The starting design is a 117-residue nanobody against the probable RNA polymerase sigma-C factor of Mycobacterium bovis. All structures and outcomes here are computed predictions, not assay results.

Target: MTATASDDEAVTALALSAAKGNGRALEAFIKATQQDVWRFVAYLSDVGSADDLTQETFLRAIGAIPRFSARSSARTWLLAIARHVVADHIRHVRSRPRTTRGARPEHLIDGDRHARGFEDLVEVTTMIADLTTDQREALLLTQLLGLSYADAAAVCGCPVGTIRSRVARARDALLADAEPDDLTG

Starting binder: QLQLVESGGGLVQAGGSLRLSCTASGSANVMGWFRQGPGKEREFVAVIIVDNGRTYYVDSVKGRFTISRDNAKNTLYLQMNSLKSEDTAVYYCAAYRQSYSDSRSYWGKGTRVTVSS

Co-folded model of the target and the binder:
Amino acid sequence: MTATASDDEAVTALALSAAKGNGRALEAFIKATQQDVWRFVAYLSDVGSADDLTQETFLRAIGAIPRFSARSSARTWLLAIARHVVADHIRHVRSRPRTTRGARPEHLIDGDRHARGFEDLVEVTTMIADLTTDQREALLLTQLLGLSYADAAAVCGCPVGTIRSRVARARDALLADAEPDDLTG
Amino acid sequence: QLQLVESGGGLVQAGGSLRLSCTASGSANVMGWFRQGPGKEREFVAVIIVDNGRTYYVDSVKGRFTISRDNAKNTLYLQMNSLKSEDTAVYYCAAYRQSYSDSRSYWGKGTRVTVSS
């Protein structure tokens, strides 16, 4: 049995069980998906916000899960919520920043996991820094998180062809920064 | 704007009970309790879906904690029985409120629960 396809089906089964009121399934669903959510929101925003945005994503997901019906995988469904959480965060920081000082997470300073992953985060963030937001999302969903183009399209709310063009343009932009020595003899 | 005001935190002996309250200034679609223990990540404890009354609990509190809501007062409760030292944390009330033009999550300032042995 392939582990990757089996993992998505297992996570979707957990979400369906959680939708019926199974709290153990809900806890397992959160545990199985929180790393993907954390990485996605960190790369789209920043490490300092990532814990708060992850918790926000799951609060919204718990509210929405009774209506989850597996028209997409639960992983795809959850990442779509995470995308909206990041978009809301960026909009609030830019136009009407709110200072929320009473509910700050302190976990960022405790985690060896965060320390060990920081170098990869910096390298990836630097590599994609010049991409548009749409290109960055499409690249992260397909190449970092391993979603199919169809699933990435569902997350972004766009046609599959739009994801294909965004990924192609992202690749072109990254290759344009590379040394052009492939054709020299 | 939705305001959430927690109350009921305090010091309690292990094995004891405590009841937290959270009064909301308006309606919400989901309400719940999260907690953050010393040196730990914030974790969900219990949530209730307002429109259908479904509840969810983290495994470590099942059978000991009960979430409930008074619909008329927009007040959320957490009854905590058989308290253990690992339940020591700051407990946060949280709510998710949908509107057609905007959806937001709201968090209280937290109430401290200390369980002594």
């Amino acid at each position: 049995m392939t582990a990757t396809a089996s993992d998505d089906e297992a996570v979707t089964a957990l979400a369906l069980s959680a939708a019926k009121g199974n709290g153990r399934a809900l806890e397992a669903f959160i545990k199985a998906t929180q790393q993907d959510v954390w990485r996605f929101v960190a790369y789209l925003s920043d490490v300092g916000s990532a814990d708060d945005l992850t918790q926000e994503t799951f609060l919204r997901a718990i509210g929405a899960i009774p209506r989850f019906s597996a028209r997409s995988s639960a992983r795809t469904w959850l990442l779509a919520i995470a995308r909206h959480v990041v978009a809301d965060h960026i909009r609030h920081v830019r136009s009407r920043p709110r200072t929320t000082r009473g509910a700050r997470p302190e976990h960022l300073i405790d985690g060896d996991r965060h320390a060990r992953g920081f170098e990869d985060l910096v390298e990836v963030t630097t590599m994609i820094a010049d991409l548009t937001t749409d290109q960055r999302e499409a690249l992260l969903l397909t190449q970092l998180l391993g979603l199919s183009y169809a699933d990435a399209a569902a997350v972004c709310g766009c046609p599959v062809g739009t994801i294909r063009s965004r990924v192609a343009r992202a690749r072109d932009a990254l290759l344009a920064d590379a040394e052009p020595d492939d054709l020299t003899g | 704007q939705l305001q959430l005001v927690e109350s009921g935190g305090g010091l309690v002996q292990a094995g004891g009970s405590l009841r937290l309250s959270c009064t909301a200034s308006g309606s919400a679609n989901v309400m719940g309790w999260f907690r953050q223990g010393p040196g730990k990540e914030r974790e969900f404890v219990a949530v209730i879906i307002v429109d259908n009354g479904r509840t969810y609990y983290v495994d470590s509190v099942k059978g000991r904690f009960t979430i409930s809501r008074d619909n008329a007062k927009n007040t959320l409760y957490l009854q905590m029985n058989s308290l253990k030292s690992e339940d020591t944390a700051v407990y946060y009330c949280a709510a998710y409120r949908q509107s057609y033009s905007d959806s937001r999550s709201y968090w209280g300032k937290g109430t401290r629960v200390t369980v002594s042995s």

Numbering runs sequentially along each chain, without an antibody scheme. Binder F34, A94, Y96 and W107 gather around target L59, while binder V30, V47 and I49 cover target I62 and G63. Binder R42, Y56 and S105 hydrogen-bond to target Q55, A18 and E56 respectively, and binder D59 forms a salt bridge with target R24.

## Variant 1

Problem: Binder V30 rests on target G63, and binder D102 has no steady contact. Does swapping V to L at position 30 and D to W at position 102 compromise predicted binding?

Solution: Probably, so the start remains the current lead. No reliable pose emerges to show which larger side chain is responsible.

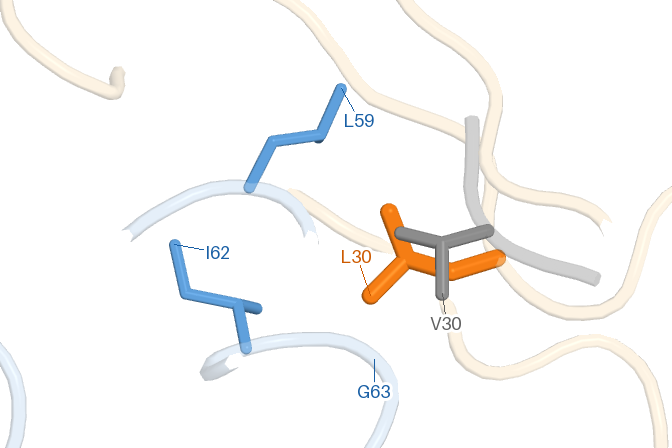
V to L at position 30 near target L59, I62 and G63, with the old side chain gray, the new orange and target residues blue. Only one of the repeated predictions is pictured each time, with dashes for its possible hydrogen bonds; the description keeps to bonds found in a majority of the models.

## Variant 2

Problem: Binder I49 lies against target I62 and G63, while binder V50 lacks a steady partner. Give a verdict on I to V at position 49 with V to I at position 50: tighter, looser or the same?

Solution: Slightly tighter in the prediction, and both swaps carry forward. Binder V49 meets target P66, and binder I50 stays unengaged. The shorter valine may suit the proline ring, though neither swap is isolated.

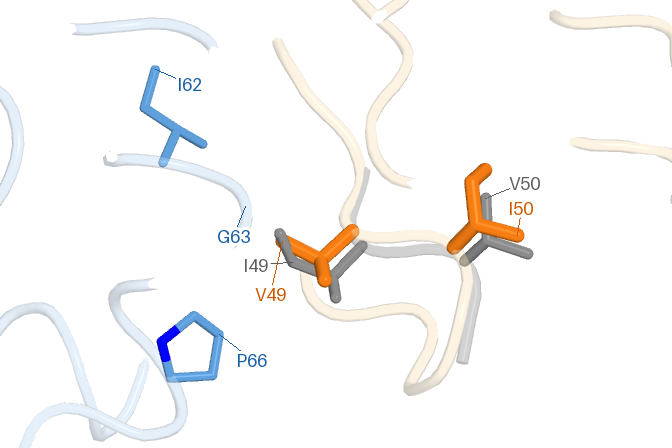
I to V at position 49 and V to I at position 50, with target I62, G63 and P66.

## Variant 3

Problem: Binder Y96 leans on target L59 and R60. Tell me whether Y to W at position 96 affects binding.

Solution: It seems to: predicted binding weakens. The pose is uncertain, but tryptophan's larger ring may not fit where tyrosine does.

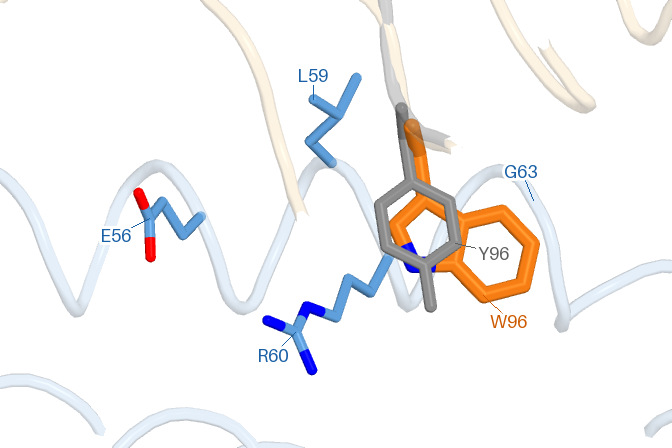
Y to W at position 96, with target E56, L59, R60 and G63.

## Variant 4

Problem: Binder Y56 hydrogen-bonds to the target's A18 backbone and touches its G21, N22 and L26. Binder S105 hydrogen-bonds to target E56. True or false: Y to G at position 56 with S to Y at position 105 would outperform the current lead.

Solution: False, they are predicted to tie. Binder G56 grazes target R60 and D88, while binder Y105 meets target F58, L59 and I62. The pose is different, so the tie says little about the original contacts.

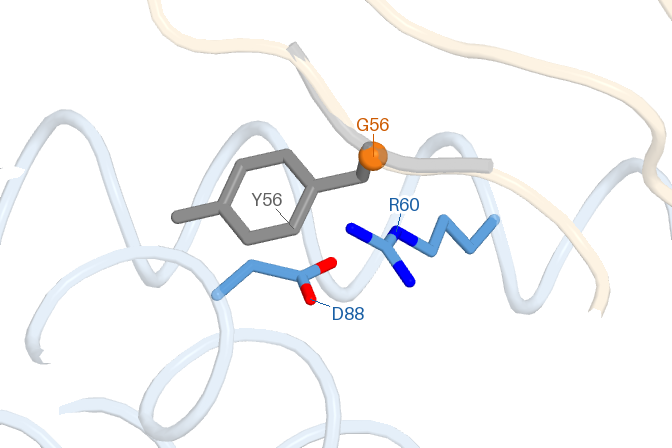
Y to G at position 56 near target R60 and D88, with the old binder overlaid on the new pose.

## Variant 5

Problem: Binder R54 hydrogen-bonds to the target's A19 backbone and touches its K20 and G21. Binder R104 brushes target E56, R60 and H92. Does R to I at position 54 with R to Y at position 104 compromise binding?

Solution: No, predicted binding matches the current lead. Binder I54 skims target P66, and binder Y104 target H92 and R94. New hydrogen bonds to target Q34 and H107 may offset the lost one.

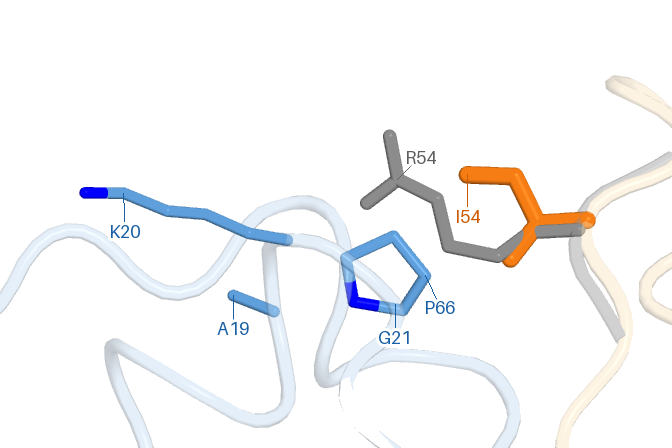
R to I at position 54, with target A19, K20, G21 and P66.

## Variant 6

Problem: Binder A95 grazes target L59, and binder S105 hydrogen-bonds to target E56. Give a verdict on A to Y at position 95 with S to H at position 105: tighter, looser or the same?

Solution: The same, as modelled, in a shifted pose. Binder Y95 finds no steady partner. Binder H105 still hydrogen-bonds to target E56, suggesting that another donor can serve this acidic residue.

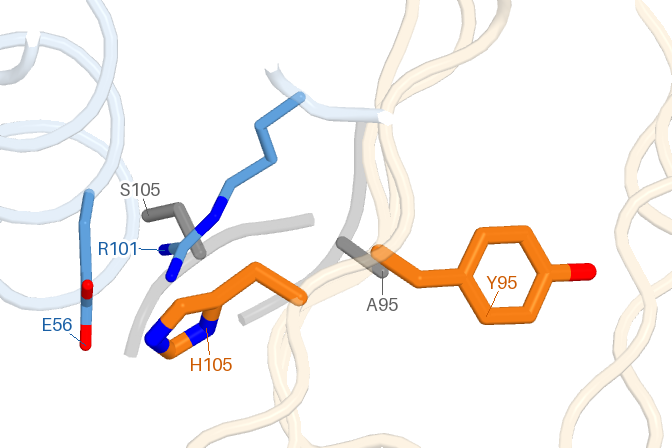
A to Y at position 95 and S to H at position 105, with target E56 and R101 and the old binder overlaid on the new pose.

## Variant 7

Problem: Binder V30 touches target I62 and G63, and binder Y96 touches target L59 and R60. Tell me whether V to W at position 30 with Y to S at position 96 affects binding.

Solution: It seems to: predicted binding weakens greatly, with no dependable pose. Crowding by tryptophan, loss of tyrosine's broad surface, or both could be responsible.

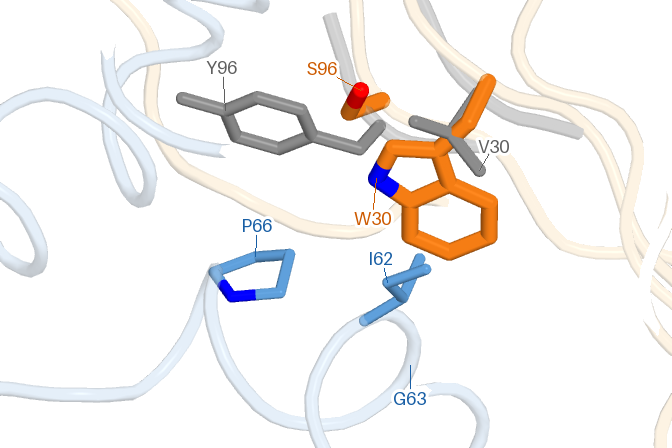
V to W at position 30 and Y to S at position 96, with target I62, G63 and P66 and the old binder overlaid on the new pose.

## Variant 8

Problem: Binder T55 only just reaches target G21. True or false: T to I at position 55 would outperform the current lead.

Solution: True, by a large predicted margin, and the swap is kept. Binder I55 has no steady target contact. Elsewhere, binder F44 reaches target L26 and binder E41 hydrogen-bonds to target Q34, although binder E43 approaches the like-charged target E27. The effect looks indirect: isoleucine may steady the strand carrying binder Y56.

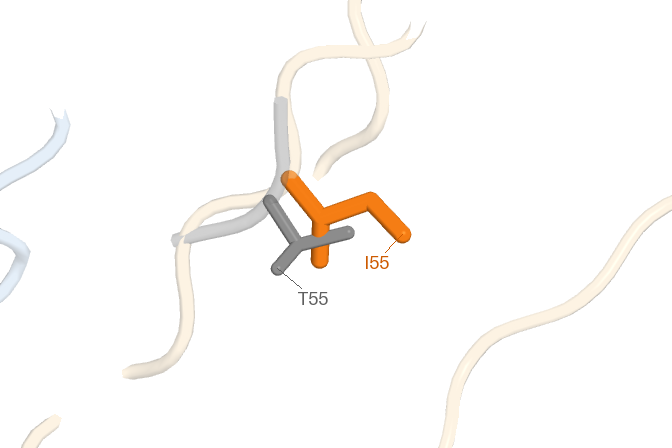
T to I at position 55, with no target residue close enough to draw.

## Variant 9

Problem: Binder S103 hydrogen-bonds through its backbone to target R60, and binder R104 bonds to target H92. Does S to G at position 103 with R to Y at position 104 compromise binding?

Solution: Yes, predicted binding weakens. Both bonds survive and binder Y104 lies against target H92 and R96, but binder D59 loses its salt bridge to target R24. That loss, or glycine's flexibility, may outweigh the added contacts.

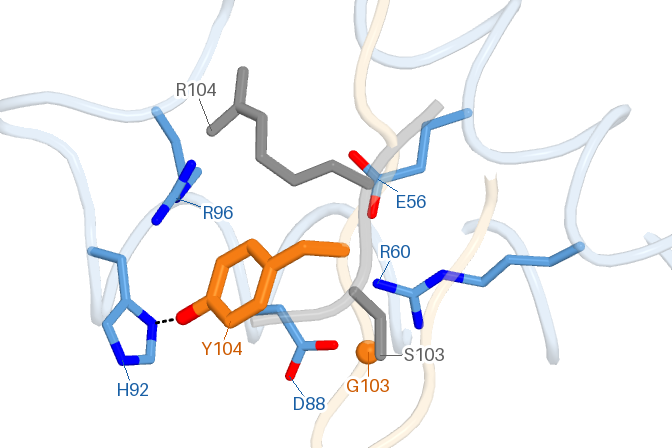
S to G at position 103 and R to Y at position 104, with target R60, H92 and R96.

## Variant 10

Problem: Binder Y56 engages target A18, G21 and L26, while binder Y96 covers target L59 and R60. Give a verdict on Y to I at both positions 56 and 96: tighter, looser or the same?

Solution: Far looser in the prediction, with no trustworthy pose. Isoleucine offers neither a flat ring nor a hydroxyl, which could matter at either site.

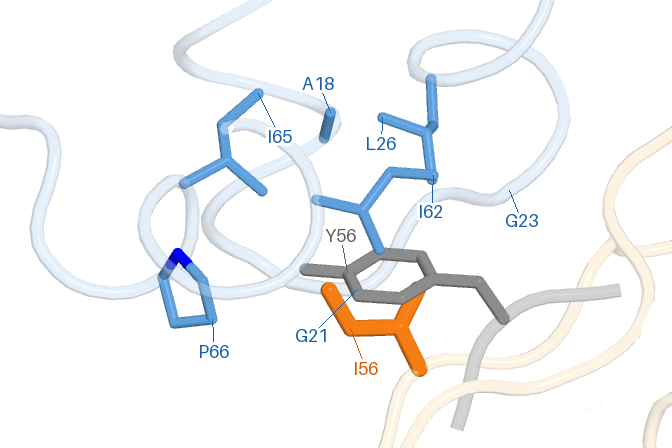
Y to I at position 56, with target A18, G21, L26 and I62.

## Variant 11

Problem: Binder I50 has no steady partner, and binder R54 engages the target's A19 backbone and G21. Tell me whether I to L at position 50 with R to I at position 54 affects predicted binding.

Solution: It doesn't appear to. Binder L50 remains unengaged, and binder I54 rests on target P66, perhaps trading a hydrogen bond evenly for nonpolar contact.

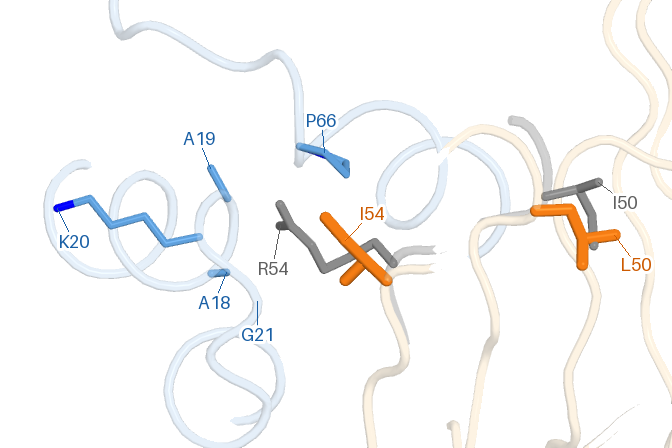
I to L at position 50 and R to I at position 54, with target A19, G21 and P66.

## Variant 12

Problem: Binder R54 engages target A19 and G21, and binder A95 brushes target L59. True or false: R to I at position 54 with A to L at position 95 would outperform the current lead.

Solution: True, predicted binding improves, and both swaps are kept. Binder I54 meets target P66, and binder V30 gains contact with target L59, which binder L95 only grazes. Better nonpolar packing may explain the gain, but neither swap earns sole credit.

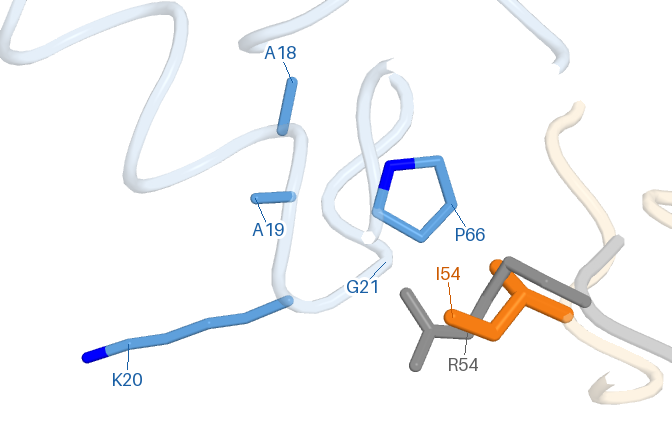
R to I at position 54, with target A19, G21 and P66.

## Variant 13

Problem: Binder V30 sits against target L59 and G63. Does V to Q at position 30 compromise binding?

Solution: No, it is predicted to match the current lead. Binder Q30 still touches target G63 and hydrogen-bonds to the backbone of target L59 and R60. Those bonds may just repay the cost of taking an amide out of water.

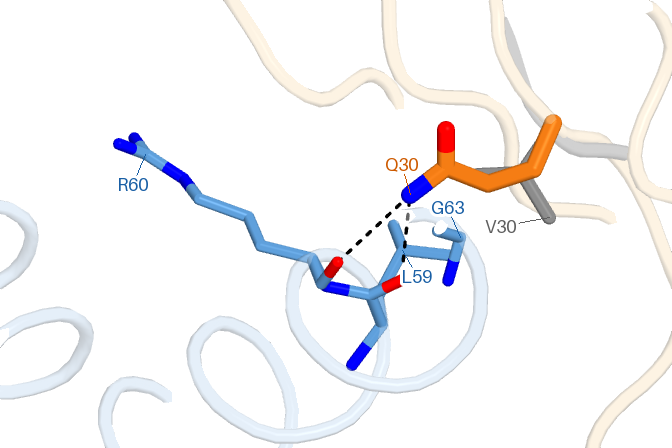
V to Q at position 30, with target L59, R60 and G63.

## Variant 14

Problem: Binder V30 contacts target L59 and G63, and binder I54 contacts target P66. Give a verdict on V to S at position 30 with I to V at position 54: tighter, looser or the same?

Solution: Far looser, as computed. Binder S30 hydrogen-bonds to the target's L59 backbone, and binder V54 moves to target G21. The pose shifts and binder F44 loses target L26, perhaps because the smaller side chains anchor it less well.

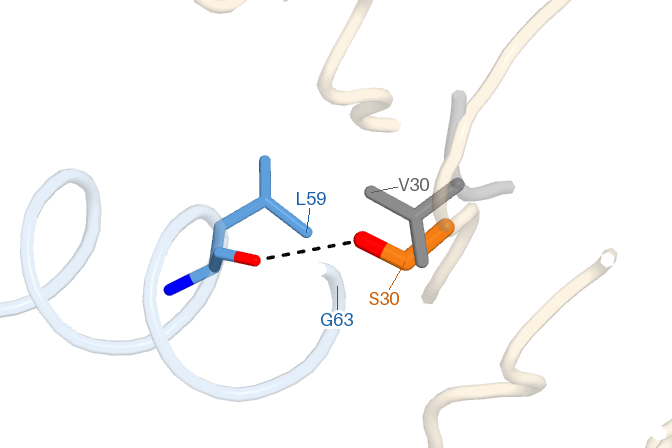
V to S at position 30, with target L59 and G63.

## Variant 15

Problem: Binder N52 skims target P66, and binder L95 skims target L59. Tell me whether N to S at position 52 with L to A at position 95 affects predicted binding.

Solution: It doesn't appear to. Both light contacts persist. Binder V30 loses its packing while binder R42 gains hydrogen bonds to the backbone of target T100 and R101, possibly compensating. Leucine seems dispensable in this combination.

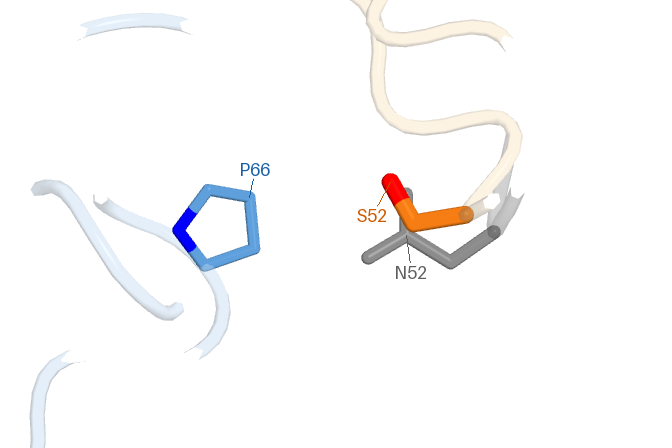
N to S at position 52, with target P66.

## Variant 16

Problem: Binder I54 rests on target P66, and binder R104 brushes target E56. True or false: I to R at position 54 with R to Y at position 104 would outperform the current lead.

Solution: False, a tie is predicted. Binder R54 regains the target's A19 backbone and G21 while touching its P66, and binder Y104 meets target H92. Arginine's long carbon stem may stand in for isoleucine.

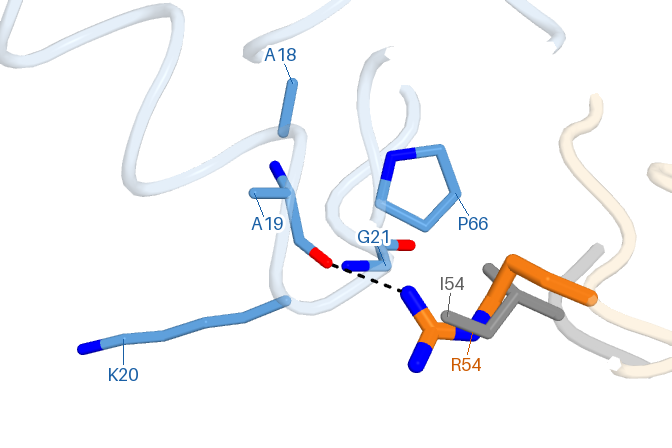
I to R at position 54, with target A19, G21 and P66.

## What the target wants

Variant 12 is the best overall, predicted to bind far better than the start. It carries I to V at position 49, V to I at position 50, R to I at position 54, T to I at position 55 and A to L at position 95.

Final binder: QLQLVESGGGLVQAGGSLRLSCTASGSANVMGWFRQGPGKEREFVAVIVIDNGIIYYVDSVKGRFTISRDNAKNTLYLQMNSLKSEDTAVYYCALYRQSYSDSRSYWGKGTRVTVSS

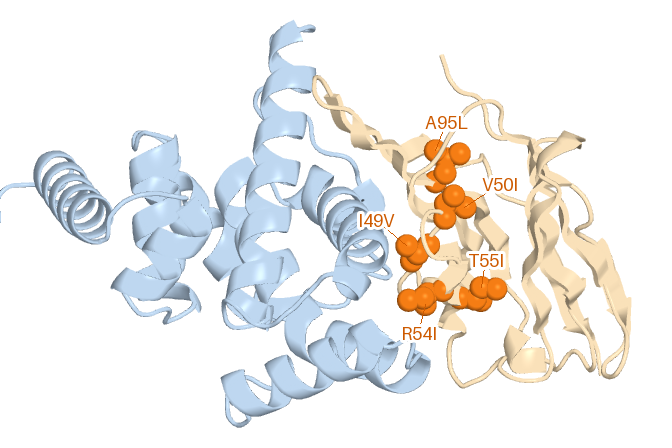
The final complex, with the target pale blue, the binder pale orange and side chains that differ from the start as orange spheres.

The predictions favor a nonpolar face over target L59, I62, G63 and P66, built from binder aromatics F34, F44, Y56, Y96 and W107 and compact V30, V47 and V49. Around it, binder E41, R42 and S105 hydrogen-bond to target Q34, Q55 and E56, while binder D51 and D59 pair with target R67 and R24.

On the binder, isoleucine at 55 gives the clearest predicted gain, despite lacking steady target contact. Position 54 accepts isoleucine or arginine, 30 accepts valine or glutamine, and 105 accepts a donor such as serine or histidine. The predictions argue against replacing Y96, since every variant doing so loses ground. Less certainly, because these swaps come paired with others, they disfavor leucine, tryptophan or serine at 30 and glycine at 103.